The binder covered a mixed surface on its target, a VOC domain-containing protein from Chloroflexota. On one side lay a helix rich in glutamate and glutamine, followed by a loop with exposed nonpolar side chains. On the other, a strand ended in a tyrosine-bearing turn, with acidic residues nearby. The binder, a 71-residue miniprotein, lay across this surface with two helices.

Target sequence: MNDNKPTPLPKELFNNFVQIGVVVADLDKATHYLTEIFGIGPFRVIDWPPEGRADIQKFYYGEPGNFTARMAFTELGPVELELIQPVEGNSIWADFLREHGGGIHHLRFNVDEMEPIQEHLAQNGIVPAQHGSGIRPGTMWMNFASEEKVGFVIEIMKVLPGTNGRTPQIVDGKVIE

Starting binder sequence: DEEELKKLEKLFEKQTAKLIALLKELKKKKASGKMTREEKKELKAEISKTYYKAGRTLYKIKLAKRKLKAQ

The two are predicted to dock like this:
Amino acid sequence: MNDNKPTPLPKELFNNFVQIGVVVADLDKATHYLTEIFGIGPFRVIDWPPEGRADIQKFYYGEPGNFTARMAFTELGPVELELIQPVEGNSIWADFLREHGGGIHHLRFNVDEMEPIQEHLAQNGIVPAQHGSGIRPGTMWMNFASEEKVGFVIEIMKVLPGTNGRTPQIVDGKVIE
Amino acid sequence: DEEELKKLEKLFEKQTAKLIALLKELKKKKASGKMTREEKKELKAEISKTYYKAGRTLYKIKLAKRKLKAQ
């Protein structure tokens, strides 16, 4: 069919659903509740950005970001659960907490290449609301403002070849494999 | 107000249209095999600049809509 419609993205680009992100007001209470009542955990907790990571860049709606958070990670079978407590600055996480009180915020898909996805989304009027460097050097993430249409933010993360795409352990800002 | 929101939405449409045109140009020039390293760098810089400007406009739209709901 020869028409002006953009070609859909290959389904394979979104095969790698890896994380559910949840914004919470009080990370300690949330992790304690999940661990003690449901047996979900143990959680690994970090400050984001990790201390000593001057290489991490972050952006909020196109401006250099000043936001920080506490984050907790655990596995739910094949999926990582990420709890995010906004701490300082302007962020889509702080916006979500203020506007909704917390809850499921985003679904994350690991991708090998971001540019084809960015081109397709821009053709549909979708640009990132927040983006930045990942915890593993050389990775990056983008959160797209999709929540008005589908109820959650879509996040993509460019991963390095041969990594499992889960959040690594961090000690003094260094990735421990 | 409503007029400011309409201006912002029109600006956002122009920015996304420019972004799409730049991305198509990059794809076309890559396919030709004739793009110099400098041309690629300059085009990617313009794409990045346009992309982030659209993000900033999106934020202003979000704020304008929030103000209208509060009235």

Every structure described here was computed, and each effect on binding comes from calculation rather than experiment. Each candidate was built on the reference, meaning the best design up to that point, and compared with it. Edits always refer to binder residues.

The first candidate, p.Phe12Leu/p.Gly55Phe, was a poorer predicted binder than the starting design. Phe12, on the binder's first helix, had rested against the target's Gly125 and Val127, while Gly55, on the second helix, only grazed the target's Tyr61 and Val127. The edited complex could not be modelled reliably, so its contacts were unknown. Leucine offers less surface than phenylalanine, and a ring needs far more room than glycine, so either edit could have been responsible.

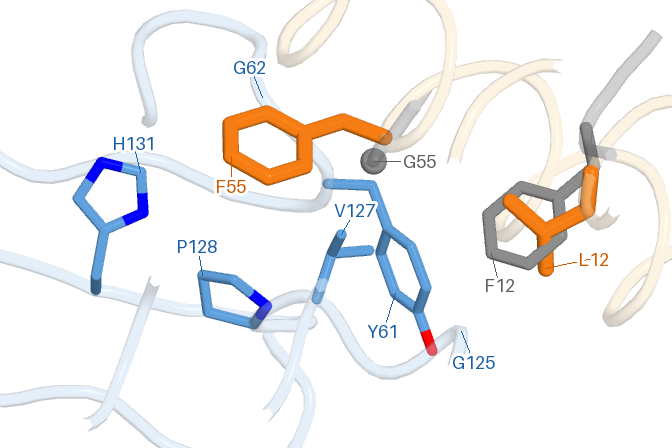
The p.Phe12Leu/p.Gly55Phe edits near target Tyr61, Gly125 and Val127, with old side chains in gray, new ones in orange and target residues in blue. Dashes in these pictures mark polar contacts in a single prediction; only those that persist from model to model count as bonds in the text.

The pair p.Leu58Ile/p.Lys62Tyr was predicted to be deleterious. In the binder's second helix, Leu58 had packed against the target's Tyr61, and Lys62 had formed salt bridges with the target's Asp95 and Glu99. Tyrosine cannot supply that positive charge, and isoleucine branches closer to the backbone than leucine. With an uncertain model and simultaneous edits, these effects could not be separated.

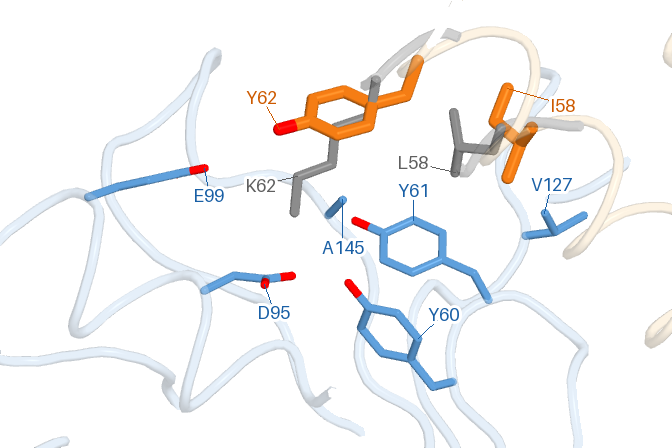
The p.Leu58Ile/p.Lys62Tyr edits beside target Tyr61, Asp95 and Glu99.

With p.Tyr59Leu/p.Lys65Val, the result was a predicted loss. The binder's Tyr59 had lain against the target's Tyr60 and Tyr61, whereas Lys65, further along the second helix, had only brushed the target's Glu148. No dependable placement emerged for this candidate. Losing a broad aromatic contact is a plausible cause, although valine's low preference for helices may also have mattered.

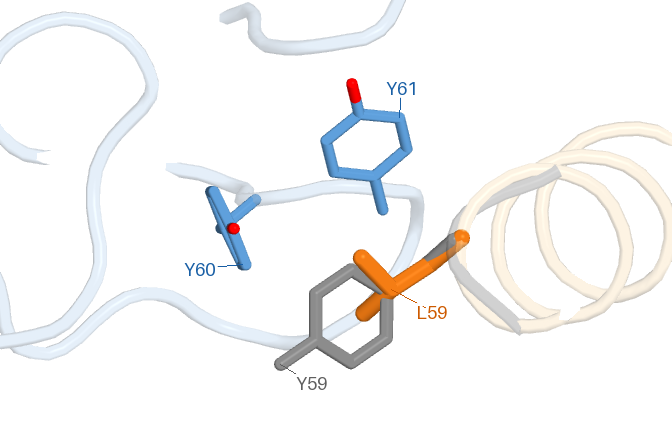
The p.Tyr59Leu edit beside target Tyr60 and Tyr61.

The charge reversal p.Lys30Glu was predicted to be neutral. Lys30, late in the binder's first helix, had made a salt bridge with the target's Glu115, and the glutamate kept no consistent contact with the target. The ion pair therefore seemed to contribute little, as is common where water competes for both charges. The starting design remained the reference.

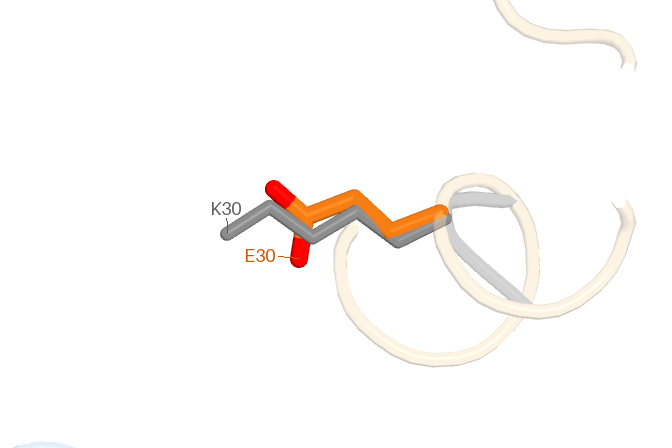
The p.Lys30Glu edit, with the old binder overlaid on the new pose and no target residue near enough to draw.

For p.Lys44His, predicted binding was essentially unchanged. Lys44, early in the binder's second helix, had been only marginally in contact with the target's Glu115. The histidine's position was uncertain, but the result suggested that little depended on this lysine.

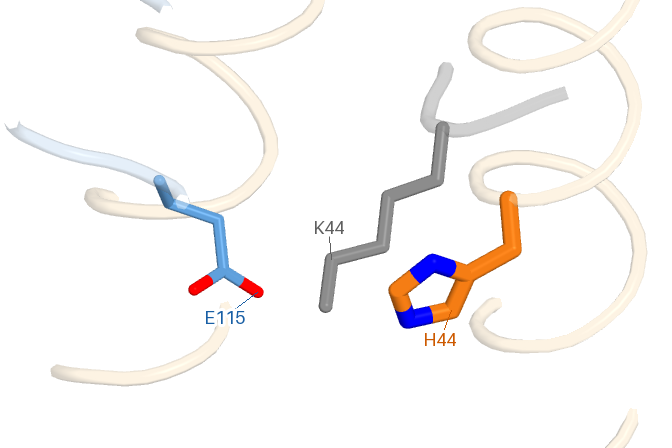
The p.Lys44His edit near target Glu115.

The single edit p.Lys62Asn gave a poorer predicted binder. Asparagine is short and uncharged, so it could not reproduce the lysine's salt bridges to the target's Asp95 and Glu99, though the model was too uncertain to show what it did instead. Both candidates that removed Lys62 had lost ground, suggesting that this charge mattered more than the one at binder position 30.

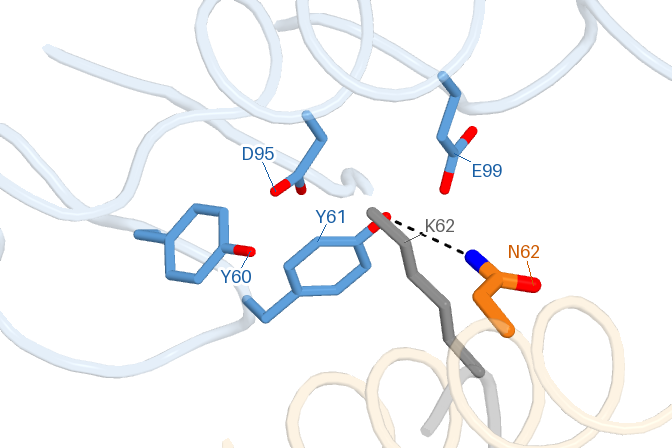
The p.Lys62Asn edit with target Tyr61, Asp95 and Glu99.

The edit p.Ala54Ser was predicted to be neutral and was not kept. Ala54, in the binder's second helix, had packed against the target's Val127. Serine adds a hydroxyl but stays small, which may explain why it was tolerated. Its own contacts could not be established.

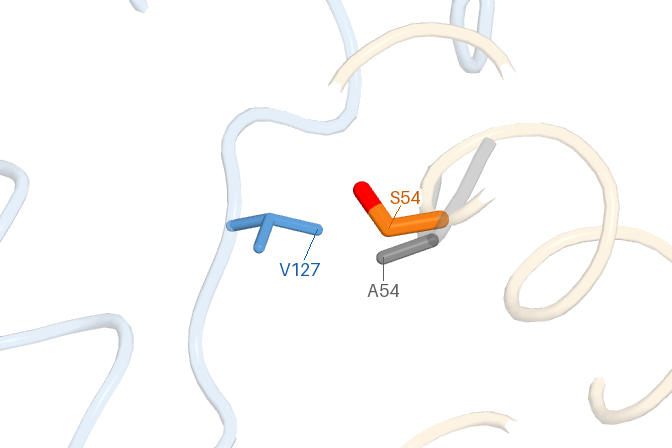
The p.Ala54Ser edit next to target Val127.

A predicted loss followed p.Leu23Arg/p.Gly55Leu. Leu23, in the binder's first helix, had packed against the target's Glu119, and Gly55 had sat just within reach of the target's Tyr61 and Val127. Arginine could in principle pair with a glutamate, but there was no trustworthy model to show it. Altered packing at position 23, added bulk at position 55, or both could account for the result.

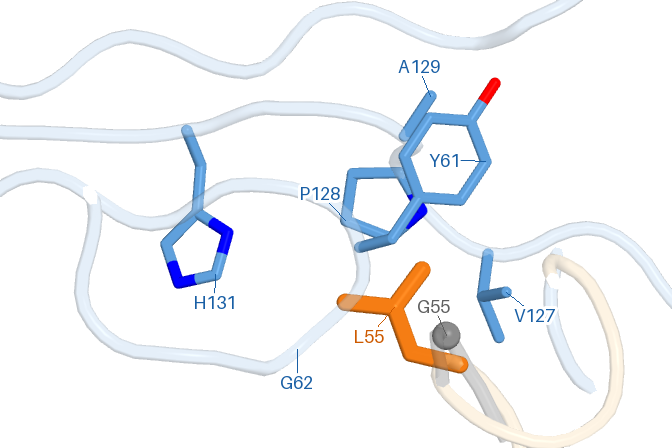
The p.Gly55Leu edit among target Tyr61, Gly62, Val127 and Pro128.

The edit p.Arg56Glu was predicted to be deleterious. Arg56, in the binder's second helix, had made a main-chain hydrogen bond with the target's Tyr61 and lain against the target's Glu63. Glutamate retains the same backbone atoms, so repulsion from Glu63 is a likelier explanation, although the complex was too poorly defined to confirm it.

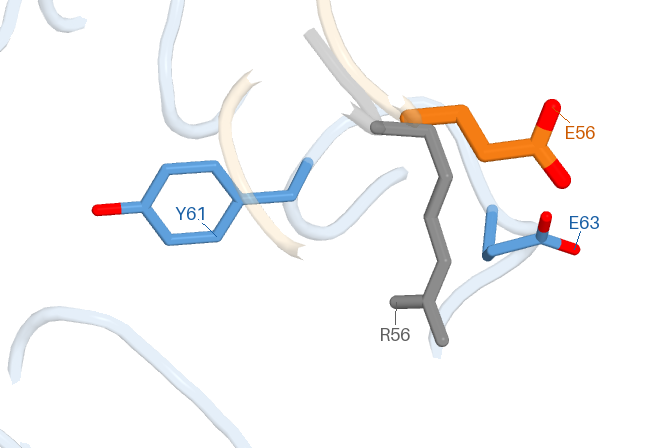
The p.Arg56Glu edit beside target Tyr61 and Glu63.

The candidate p.Gly55Asp was also a poorer predicted binder. Where glycine had scarcely met the target's Tyr61 and Val127, aspartate introduced both volume and a charge that is costly to bury. The model did not settle on a convincing arrangement, leaving either explanation open.

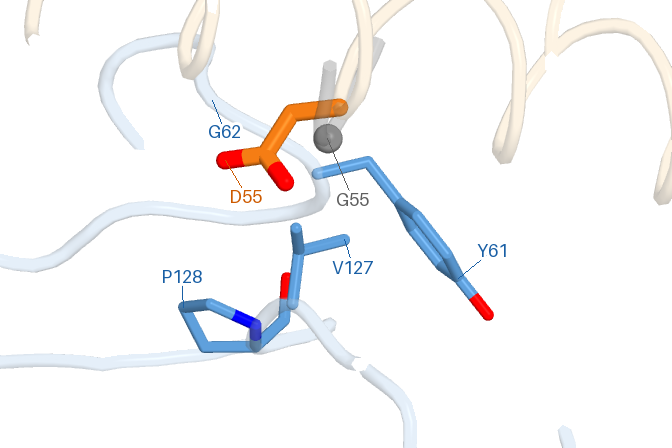
The p.Gly55Asp edit near target Tyr61, Gly62, Val127 and Pro128.

Next came p.Gly55Tyr, a predicted loss, again without a reliable structure. Candidates carrying phenylalanine, leucine, aspartate or tyrosine here had all fared worse, the last two with no accompanying edit. Since these side chains differ so much chemically, the simplest inference is a lack of space. Glycine's light contact with the target's Tyr61 and Val127 probably marked a close approach of the backbone rather than a cavity to fill.

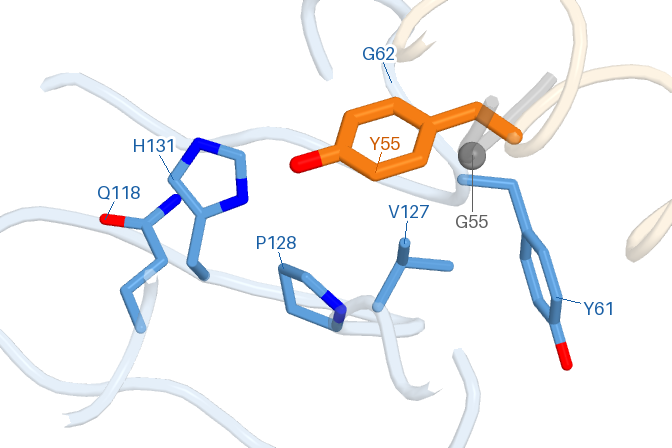
The p.Gly55Tyr edit among target Tyr61, Gly62, Val127, Pro128 and His131.

The pair p.Leu19Ile/p.Tyr52His produced a large predicted gain and became the reference. On the first helix, Leu19 had packed against the target's Ala122, whereas isoleucine only skimmed Ala122 and Val127. On the second, Tyr52 had met the target's Gly62, and histidine reached both Gly62 and Phe59. The binder's Arg56 now also packed against Gly62 and hydrogen-bonded to its backbone, while the binder's Arg66 no longer sat close to the like-charged Arg98 of the target. The smaller ring may have let the helix seat more closely on the turn, but neither edit was tried alone, so the credit belongs to the pair.

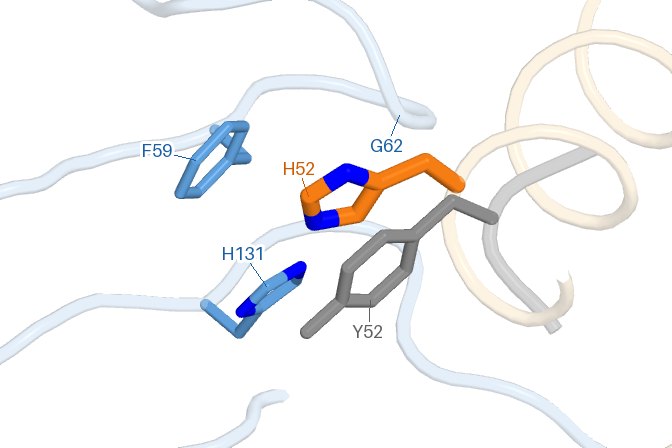
The p.Tyr52His edit with target Phe59, Gly62 and His131.

On this new background, p.Ile20Ala was predicted to be beneficial and was carried forward. Alanine, in the binder's first helix, kept the isoleucine's contacts with the target's Ala122 and Gln123. Elsewhere, the binder's Thr16 came to rest on the target's Gly125, Ile19 packed properly against Ala122, and Tyr51 gained a hydrogen bond to the target's Gln118. Trimming a branched side chain apparently let its neighbors settle closer, and alanine also favors helical structure.

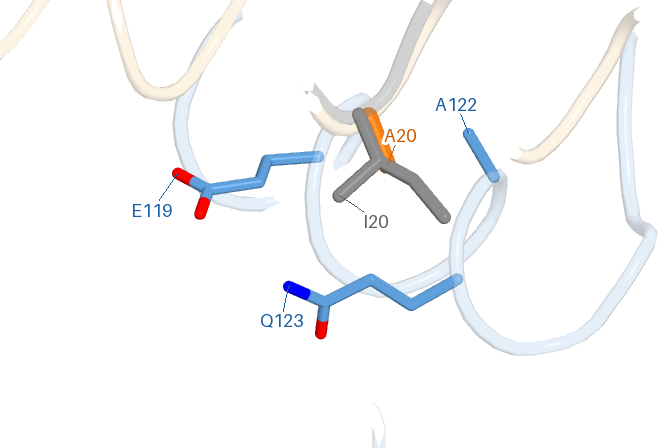
The p.Ile20Ala edit facing target Glu119, Ala122 and Gln123.

The combination p.Ile19Ala/p.Leu26Arg, both in the first helix, was predicted to be deleterious. Alanine at position 19 kept only a faint contact with the target's Ala122. Arginine, replacing a leucine that had hardly reached the target's Glu115, packed against that residue and formed a salt bridge with it. The binder's Lys24 gained contact with the target's Glu119, and His52 a hydrogen bond to the target's His131, but Leu23 lost its packing on Glu115. The new polar contacts may have been worth less than the lost nonpolar packing, though neither edit can be blamed individually. The reference stayed as it was.

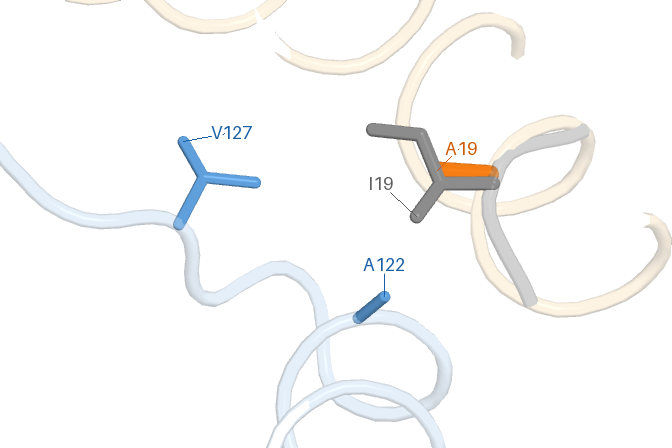
The p.Ile19Ala edit near target Ala122 and Val127.

Tried on the current reference, p.Lys44His was predicted to be neutral and was set aside. Histidine, like lysine, made only glancing contact with the target's Glu115, consistent with a position on the fringe of the interface.

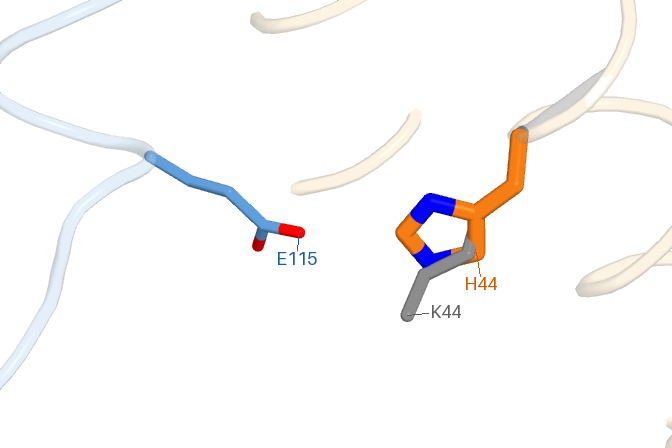
The p.Lys44His edit in the updated binder, near target Glu115.

The edit p.Leu23Phe gave a better predicted binder and was kept. Leucine and phenylalanine both packed against Glu115, Gln118 and Glu119 on the target helix, so a change of partners did not explain the gain. The broader ring may have covered the carbon-rich stems of those side chains more fully while leaving their polar tips in water.

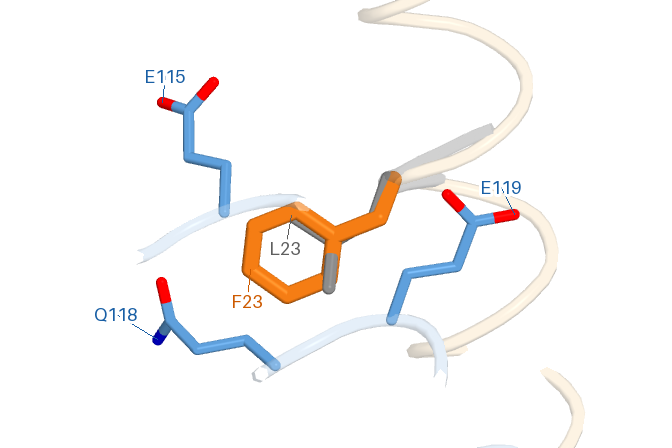
The p.Leu23Phe edit against target Glu115, Gln118 and Glu119.

That candidate was the best design overall. It carried p.Leu19Ile/p.Ile20Ala/p.Leu23Phe/p.Tyr52His, had a confidently modelled interface, and was a far better predicted binder than the starting design.

Final binder sequence: DEEELKKLEKLFEKQTAKIAALFKELKKKKASGKMTREEKKELKAEISKTYHKAGRTLYKIKLAKRKLKAQ

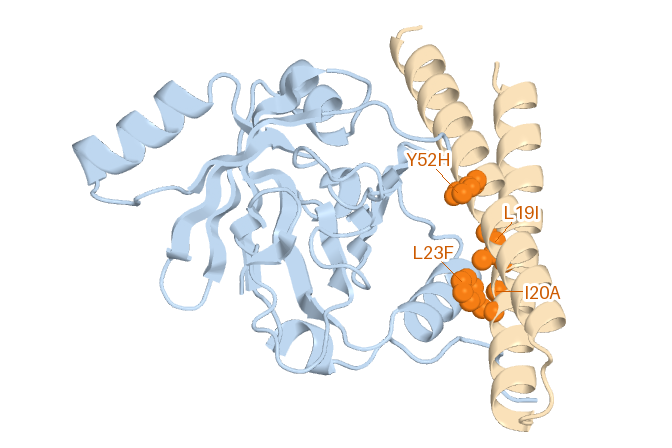
The whole final complex, with the target in pale blue, the binder in pale orange and side chains that differ from the start as orange spheres.

For this target, the predictions favor close packing with carefully matched side-chain sizes. Along the binder's first helix, that means phenylalanine at 23 over the target's Glu115, Gln118 and Glu119, a small residue at 20, and a nonpolar one such as isoleucine at 19 against the target's Ala122. The target's loop around Gly125 and Val127 is covered by the binder's Phe12, Thr16, Tyr51 and a small residue at 54, with Tyr51 also hydrogen-bonding to the target's Gln118.

At the target's turn, the predictions favor glycine at binder position 55 and histidine at 52, the latter introduced only together with Ile19. They also support keeping Leu58 and Tyr59 against the target's Tyr61, though these were changed only in pairs. Positive side chains suit binder positions 56 and 62, which finally paired with the target's Glu63 and Asp95, respectively, while the charges at 30 and 44 appeared dispensable. The changes to avoid are added bulk or charge at 55, an acid at 56, removal of the lysine at 62 and, more tentatively, trading snug nonpolar packing for a salt bridge at the edge of the interface.